Designing a minibinder against Coxiella burnetii CbuK_0265

The surface this binder covers lies along a helix of the UPF0102 protein CbuK_0265 from Coxiella burnetii and spreads onto the neighbouring strands and loops. The binder is a 65-residue miniprotein with three helices. Every structure and effect on binding described here is a prediction model's estimate, presumably a sensible one, and none has been measured.

Target sequence: MFSLTQKIGFNAEKTACRYLQKQGLSFITKNFRYKQGEIDLIMSDQSILVFIEVRYRRFSDFIHPVATVTPLKQRRLIKTELHYLQKHRLLDKISCRFDIVGITADRQITWIKNAIEVEY

Starting binder sequence: EERPMTFDEFLNVLDAFDDANPGDEDDEDLVAALFSAFNSFRRRFGRRLSSNFKRFLRFLQRRLS

In silico complex, binder last:
């Protein structure tokens, strides 16, 4: 008997990446970490660098996407993004955004652009 | 020494702030100090700030409001 994870056989990050590639984005890297922060996917949308958080949910619920990102998580994501830009000398060379891709167990995909900055 | 703060030095200040505020509740005095430091750093760069710095400024402003 395989573990529960192996029984599911589902990779949310790979699914999100394929979906976004069909939407015209290009893959750059995955699982970039700095201290307590992690960015699941980094891709490009033409000249825009896109930092992506992939969220897998068993059921679609009524939680507003902004409500899934606490102030602490926002701070850590922004810090991790800034460290990525510094590491690759991109700080003043490229526009960036942060997106969330939600995937449910029935494989419905919700793509929210500029999820950290939605209310401004 | 009054040399301009580098981006690496600013990131170190941000790391120190993150270490001092490990939870969801932020100390308003520390947030205000970080906002002041960021504005001082921004003024040294002039008007050619990237969208990345503007996003961080908006994040700090939300924490102060």
């Amino acid at each position: 008997m395989f573990s529960l994870t192996q029984k599911i056989g589902f990779n949310a990050e790979k699914t999100a990446c394929r979906y976004l590639q069909k939407q015209g984005l290009s893959f750059i890297t995955k699982n970039f970490r700095y201290k307590q922060g992690e960015i699941d996917l980094i891709m490009s949308d033409q000249s825009i660098l896109v930092f992506i958080e992939v969220r897998y949910r068993r059921f679609s619920d009524f939680i507003h996407p902004v409500a899934t990102v606490t102030p602490l998580k926002q701070r850590r994501l922004i810090k991790t993004e800034l460290h990525y830009l510094q590491k690759h000398r991109l700080l003043d060379k490229i526009s960036c955004r942060f997106d969330i891709v939600g995937i449910t167990a029935d494989r419905q995909i919700t793509w929210i652009k500029n999820a950290i900055e939605v209310e401004y | 020494e009054e040399r301009p703060m580098t981006f690496d030095e600013f990131l170190n200040v941000l790391d120190a702030f993150d270490d001092a505020n490990p939870g969801d509740e932020d100390d308003e005095d520390l947030v205000a100090a970080l906002f002041s430091a960021f504005n001082s750093f921004r003024r040294r760069f002039g008007r050619r700030l990237s969208s990345n710095f503007k996003r961080f400024l908006r994040f700090l402003q939300r924490r102060l409001s």

Each mutant is made from the best design so far, called the parent, and compared with it. The starting design is the first parent.

We begin with N52M in the binder's third helix. The model cannot place the starting design on the target reliably, so the asparagine has no assignable partners. Once N52M is introduced, the binder is predicted to hold neither more tightly nor more weakly. The methionine rests against target E81, a contact that apparently adds little, and the mutation is not kept.

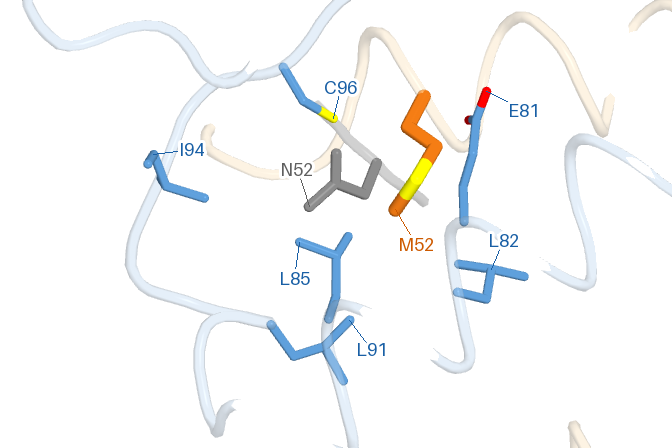
N52M near target E81, L82, L85 and C96, with the old side chain in gray, the new one in orange and target residues in blue. Each close-up shows one of several predicted models, with close polar atoms joined by dashes; the text counts only contacts that most of the models share.

F59M replaces a ring farther along the same helix, its contacts likewise unknown, with a flexible chain. Set against the parent, this mutant is indistinguishable in computed binding. Its placement stays uncertain, so contacts cannot explain the result, and F59 remains.

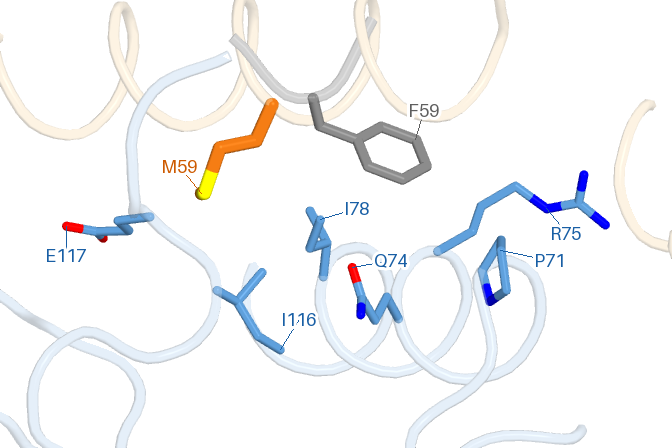
F59M with target P71, Q74, R75 and I78.

D15L and D18W replace two aspartates of the binder's first helix, also without defined partners, with hydrophobic residues. By the model's reckoning, the double mutant is a weaker binder than the parent. It finds no reliable position either. Losing negative charge may matter, but neither mutation can be singled out, and both are dropped.

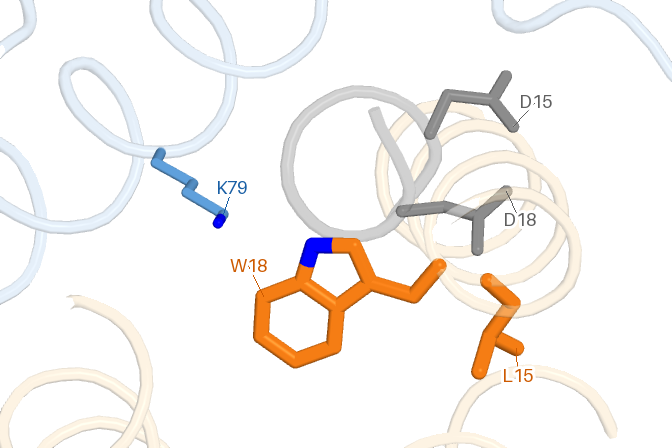
D15L and D18W near target K79, with the old binder laid onto the new pose.

L11M exchanges a first-helix leucine, whose contacts are unresolved, for a longer, unbranched side chain. With L11M in place, the binder is predicted to bind more tightly. It now has a defined position, with M11 lying against target Y34 and K79. Methionine's reach and flexibility probably help it fit between the tyrosine ring and the lysine's hydrocarbon stem. This mutant becomes the parent.

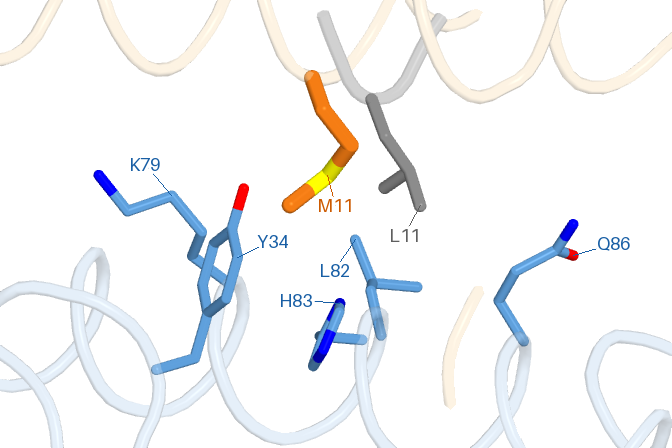
L11M among target Y34, K79, L82 and H83.

F53L shrinks a third-helix residue of the binder that touches target L91. Compared with the parent, the mutant shows much the same modelled binding. The leucine meets target L82 instead, while binder F59 loses target I78. Trading one hydrophobic neighbour for another seems to bring no net gain, so F53 stays.

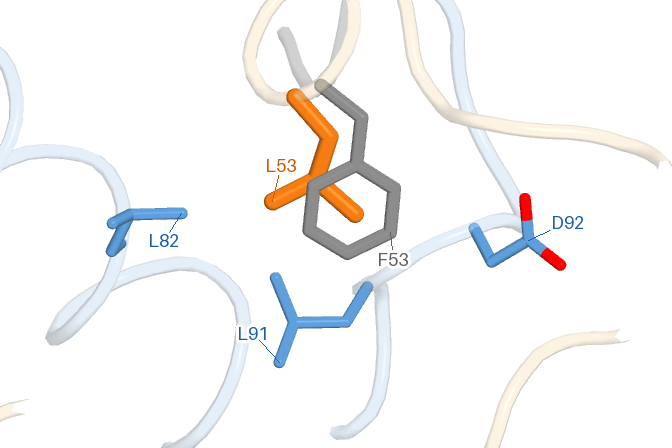
F53L beside target L82, L91 and D92.

N52A returns to binder position 52, where the asparagine now sits against target L85 and C96. The model judges this mutant a stronger binder than the parent. Alanine only grazes target E81, L82, L85 and C96, but other contacts form: binder S51 with target C96, binder R55 with target I78, and binder D18 with target R75. Binder M11 loses target K79. A small side chain plausibly lets the helix settle closer than either asparagine or methionine allows. N52A is carried forward with L11M.

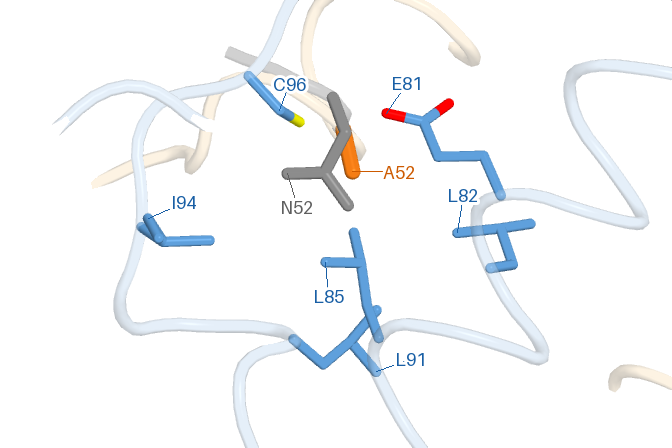
N52A facing target E81, L82, L85 and C96.

L14F and F56L come together. In the parent, L14 in the first helix touches target K79, and F56 in the third touches target I78. Once both are introduced, predicted binding becomes far tighter. Binder F14 spans target R75 and K79, while L56 keeps the contact with target I78. Binder M11 regains target K79, and binder A52 and F53 settle against target E81 and L82 respectively, although binder D18 no longer rests on target R75. Moving bulk from one helix to the other may improve the overall fit, but the credit belongs to the pair. Both join the parent.

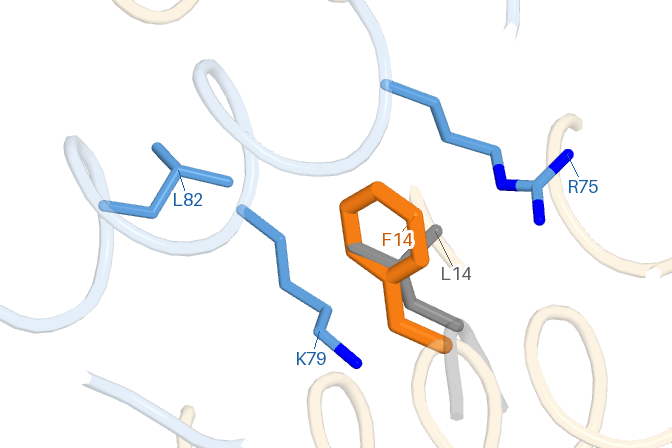
L14F alongside target R75, K79 and L82.

F10L alters a ring in the binder's first helix that only brushes target L82. Set against the parent, the mutant is far inferior in computed binding. The leucine makes no lasting target contact, and binder F45, S51 and R62 lose their packing against target L91, S95 and Y120 respectively. Such scattered losses suggest that F10 supports the binder's own core, holding other residues where the target can meet them.

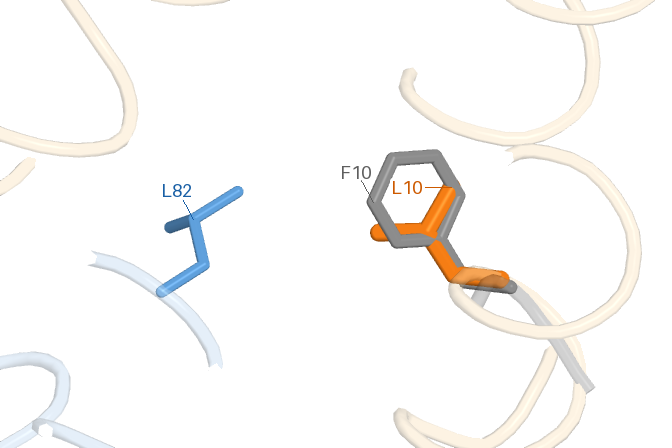
F10L next to target L82.

F59Y adds a hydroxyl to the binder ring that now nestles among target P71, Q74, R75 and I78. By the model's estimate, this mutant binds as well as the parent. Tyrosine keeps those neighbours and hydrogen bonds to the backbone of target P71. Binder D19 also gains a hydrogen bond to target Q36, while binder S51 slips off target S95. New hydrogen bonds often only repay the cost of displacing water, which may be the case here. The parent stands.

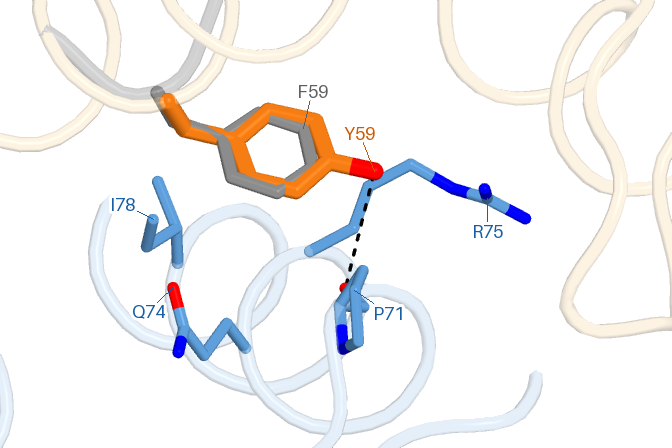
F59Y among target P71, Q74, R75 and I78.

D18V removes a first-helix carboxylate of the binder that forms salt bridges with target R75 and K79. With this mutation, the binder is predicted to become far weaker. Valine still touches target K79 but cannot pair with a charge. Binder F14 shifts from target R75 to I78, and the binder's loop gains contacts through G23 and D24 to target R75 and P71. These apparently cannot replace an acid between two basic side chains, and D18 is retained.

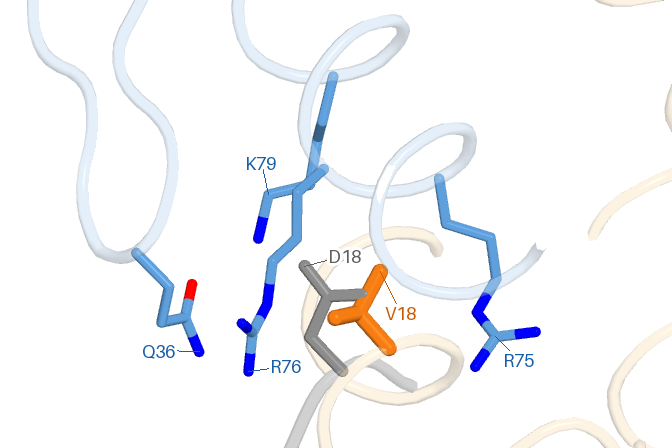
D18V near target Q36, R75, R76 and K79.

F17P puts proline into the binder's first helix, in place of a ring that leans on target R75. Beside the parent, the mutant's modelled binding is far poorer. The model can no longer dock it with confidence. Proline lacks the backbone amide hydrogen that a helix relies on, so distortion of the helix probably compounds the loss of the ring. The mutation is discarded.

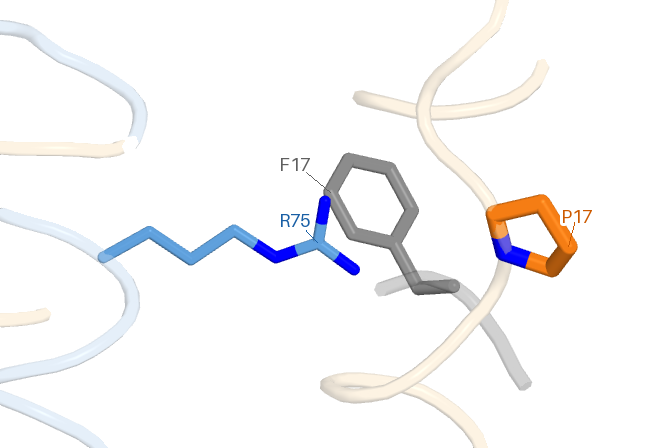
F17P next to target R75.

F14Y adds a hydroxyl to the binder ring lying across target R75 and K79. The model rates this mutant about equal to the parent as a binder. Tyrosine preserves those contacts, reaches target L82 and hydrogen bonds to the backbone of target R75, while binder D18 loses its packing against target K79. Gains and losses seem to cancel, suggesting that either ring suits this site. The parent keeps F14.

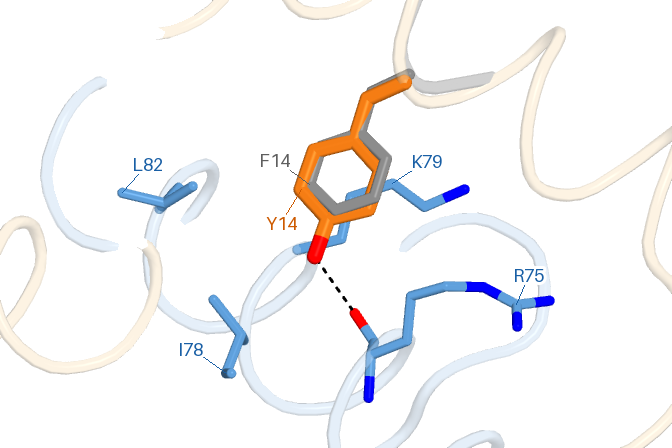
F14Y with target R75, I78, K79 and L82.

D19E lengthens an acid in the binder's first helix that just skims target Q36. After this change, predicted binding is neither tighter nor weaker. The glutamate finds no consistent partner, and binder R62 loses target Y120. Position 19 probably lies too near the rim for the extra length to matter, and the mutation is not adopted.

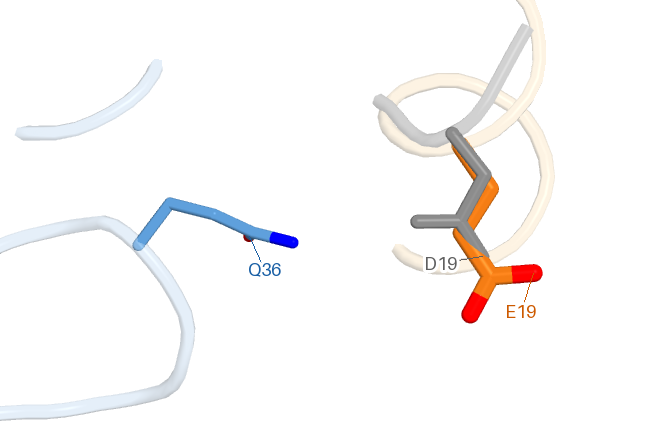
D19E near target Q36.

F7V cuts back a ring at the start of the binder's first helix that covers target L82, Q86 and L91. Set against the parent, the mutant has inferior computed binding. Valine still reaches target Q86 and L91, but not L82. Contacts rearrange along the helix: binder M11 moves from target K79 to H83, and binder D15 loses its salt bridge to target K35, while binder D18 gains one to target R76. Valine is probably too short to fill this largely hydrophobic patch, so F7 stays.

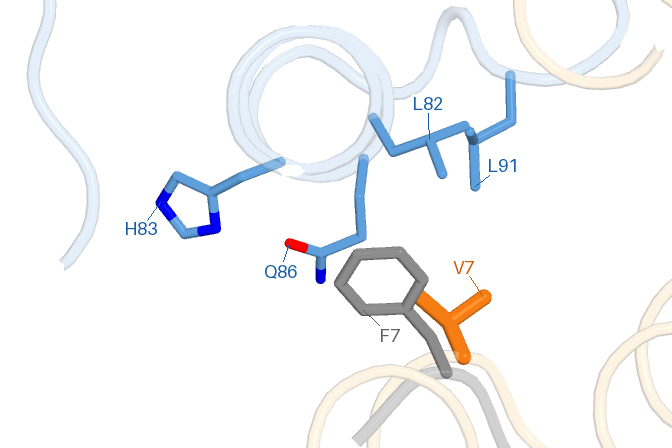
F7V facing target L82, H83, Q86 and L91.

A52M and R58V both change the binder's third helix, where the alanine touches target E81 and the arginine lies against target V118. By the model's reckoning, this mutant binds more weakly than the parent. Methionine reaches target I78, L82, L85 and C96, whereas valine has no stable partner. Binder S50 loses its hydrogen bond to the backbone of target L91, and binder S51 no longer packs against target S95 and C96. Bulk at position 52 may prop this stretch away from the target, though losing the arginine could also be responsible. Neither mutation is kept.

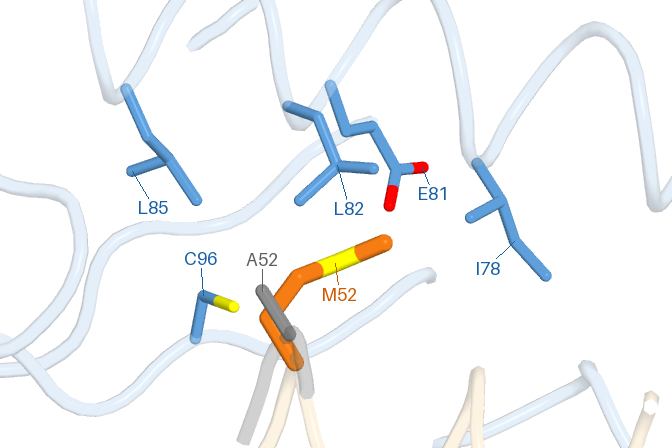
A52M among target I78, E81, L82, L85 and C96.

D24Y and F45P alter the binder's loops. The aspartate hydrogen bonds to the backbone of target L72, and the phenylalanine rests on target L91 and D92. Once the pair is introduced, the binder is expected to be far weaker. Tyrosine makes only glancing contact with target L72 and R75, proline makes none that persists, and the whole binder shifts, loosening at target S95 and Y120. The loops may pin opposite ends of the interface, but their separate contributions are unknown. The parent is unchanged.

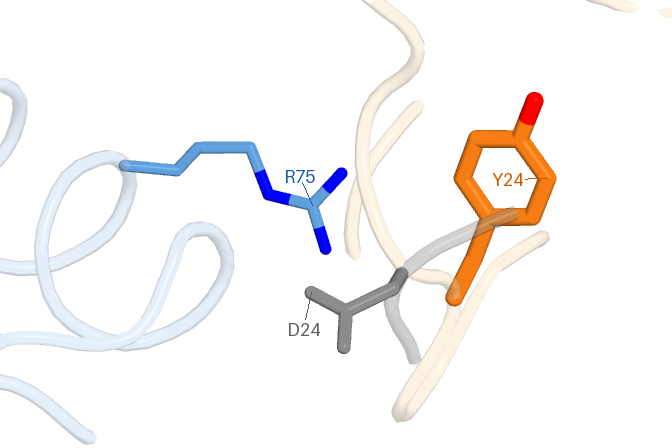
D24Y near target R75, with the old binder superimposed on the new pose.

D26E extends a binder loop acid that forms a salt bridge with target R75. Compared with the parent, the mutant is indistinguishable in predicted binding. Glutamate makes the same salt bridge, although binder R62 loses target Y120. Charge seems to matter more than length here, perhaps because a loop can take up the slack. D26 remains.

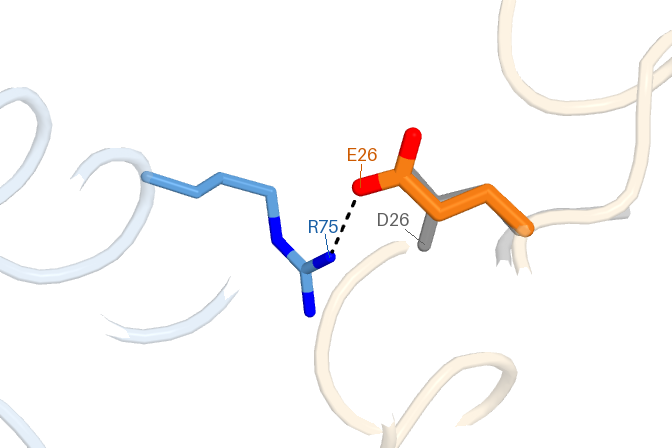
D26E beside target R75.

F59Q puts a polar amide in place of the binder ring surrounded by target P71, Q74, R75 and I78. The model finds this mutant a far weaker binder than the parent. Glutamine hydrogen bonds to the backbone of target P71, as tyrosine does, but packs only against target R75. Binder R55 loses its hydrogen bond to the backbone of target C96, and binder R63 comes close to the like charge of target R75. The contrast with F59Y suggests that broad nonpolar coverage is what counts here, and the mutation is set aside.

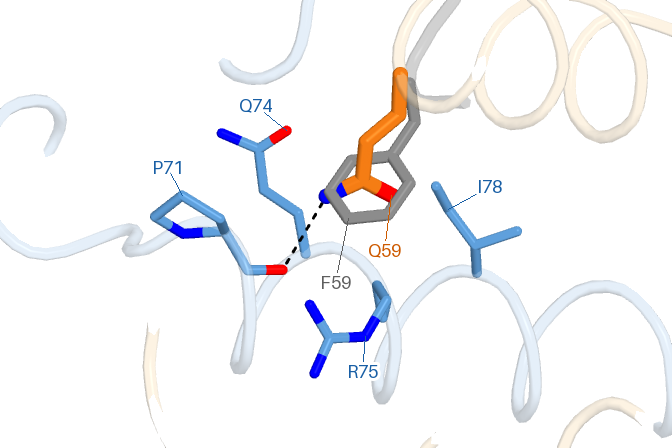
F59Q with target P71, Q74, R75 and I78.

The best design of the series carries L11M, L14F, N52A and F56L. It is predicted to bind far better than the starting design, and its interface is modelled with confidence.

Final binder sequence: EERPMTFDEFMNVFDAFDDANPGDEDDEDLVAALFSAFNSFRRRFGRRLSSAFKRLLRFLQRRLS

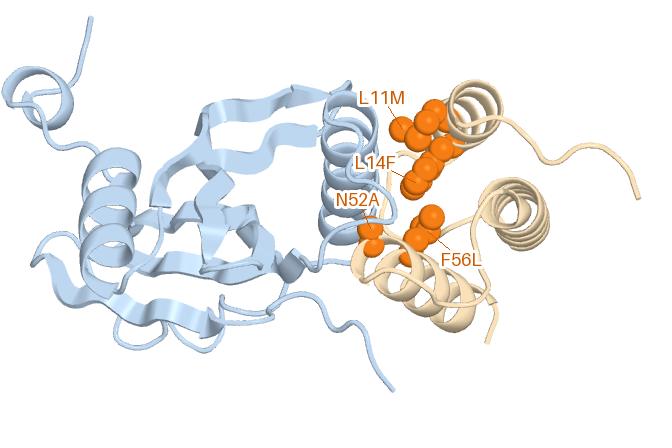
The whole final complex, with the target in pale blue, the binder in pale orange and the side chains that differ from the start as orange spheres.

The predictions favor a binder that meets target R75 and K79 with both charge and nonpolar surface. Binder D18 pairs with their charged tips, while the rings of binder F14 and F17 and the flexible M11 lie against these long side chains. Binder D15 links target Y34, K35 and K79, and either acid at binder position 26 can pair with target R75.

Around target I78, L82 and L91, the predictions favor hydrophobic side chains of matched size: a large ring at binder position 7, phenylalanine or leucine at 53, and leucine at 56 in combination with a ring at 14. Binder position 59 does best with an aromatic ring, and tyrosine serves as well as phenylalanine there and at 14. A small residue at binder position 52 appears to let binder S51 and R55 lie close to the target, where they hydrogen bond to the backbone of its C96.

The changes to avoid, as modelled, are neutralizing binder D18, shrinking F7 or the supporting F10, replacing the ring at 59 with a polar chain, and putting proline in the first helix. Bulk at 52 together with loss of binder R58 is also disfavored, as is disturbing the binder's loop residues D24 and F45 together. An added hydrogen bond or contact does not by itself promise tighter predicted binding, so each is best weighed against what the rest of the interface gives up.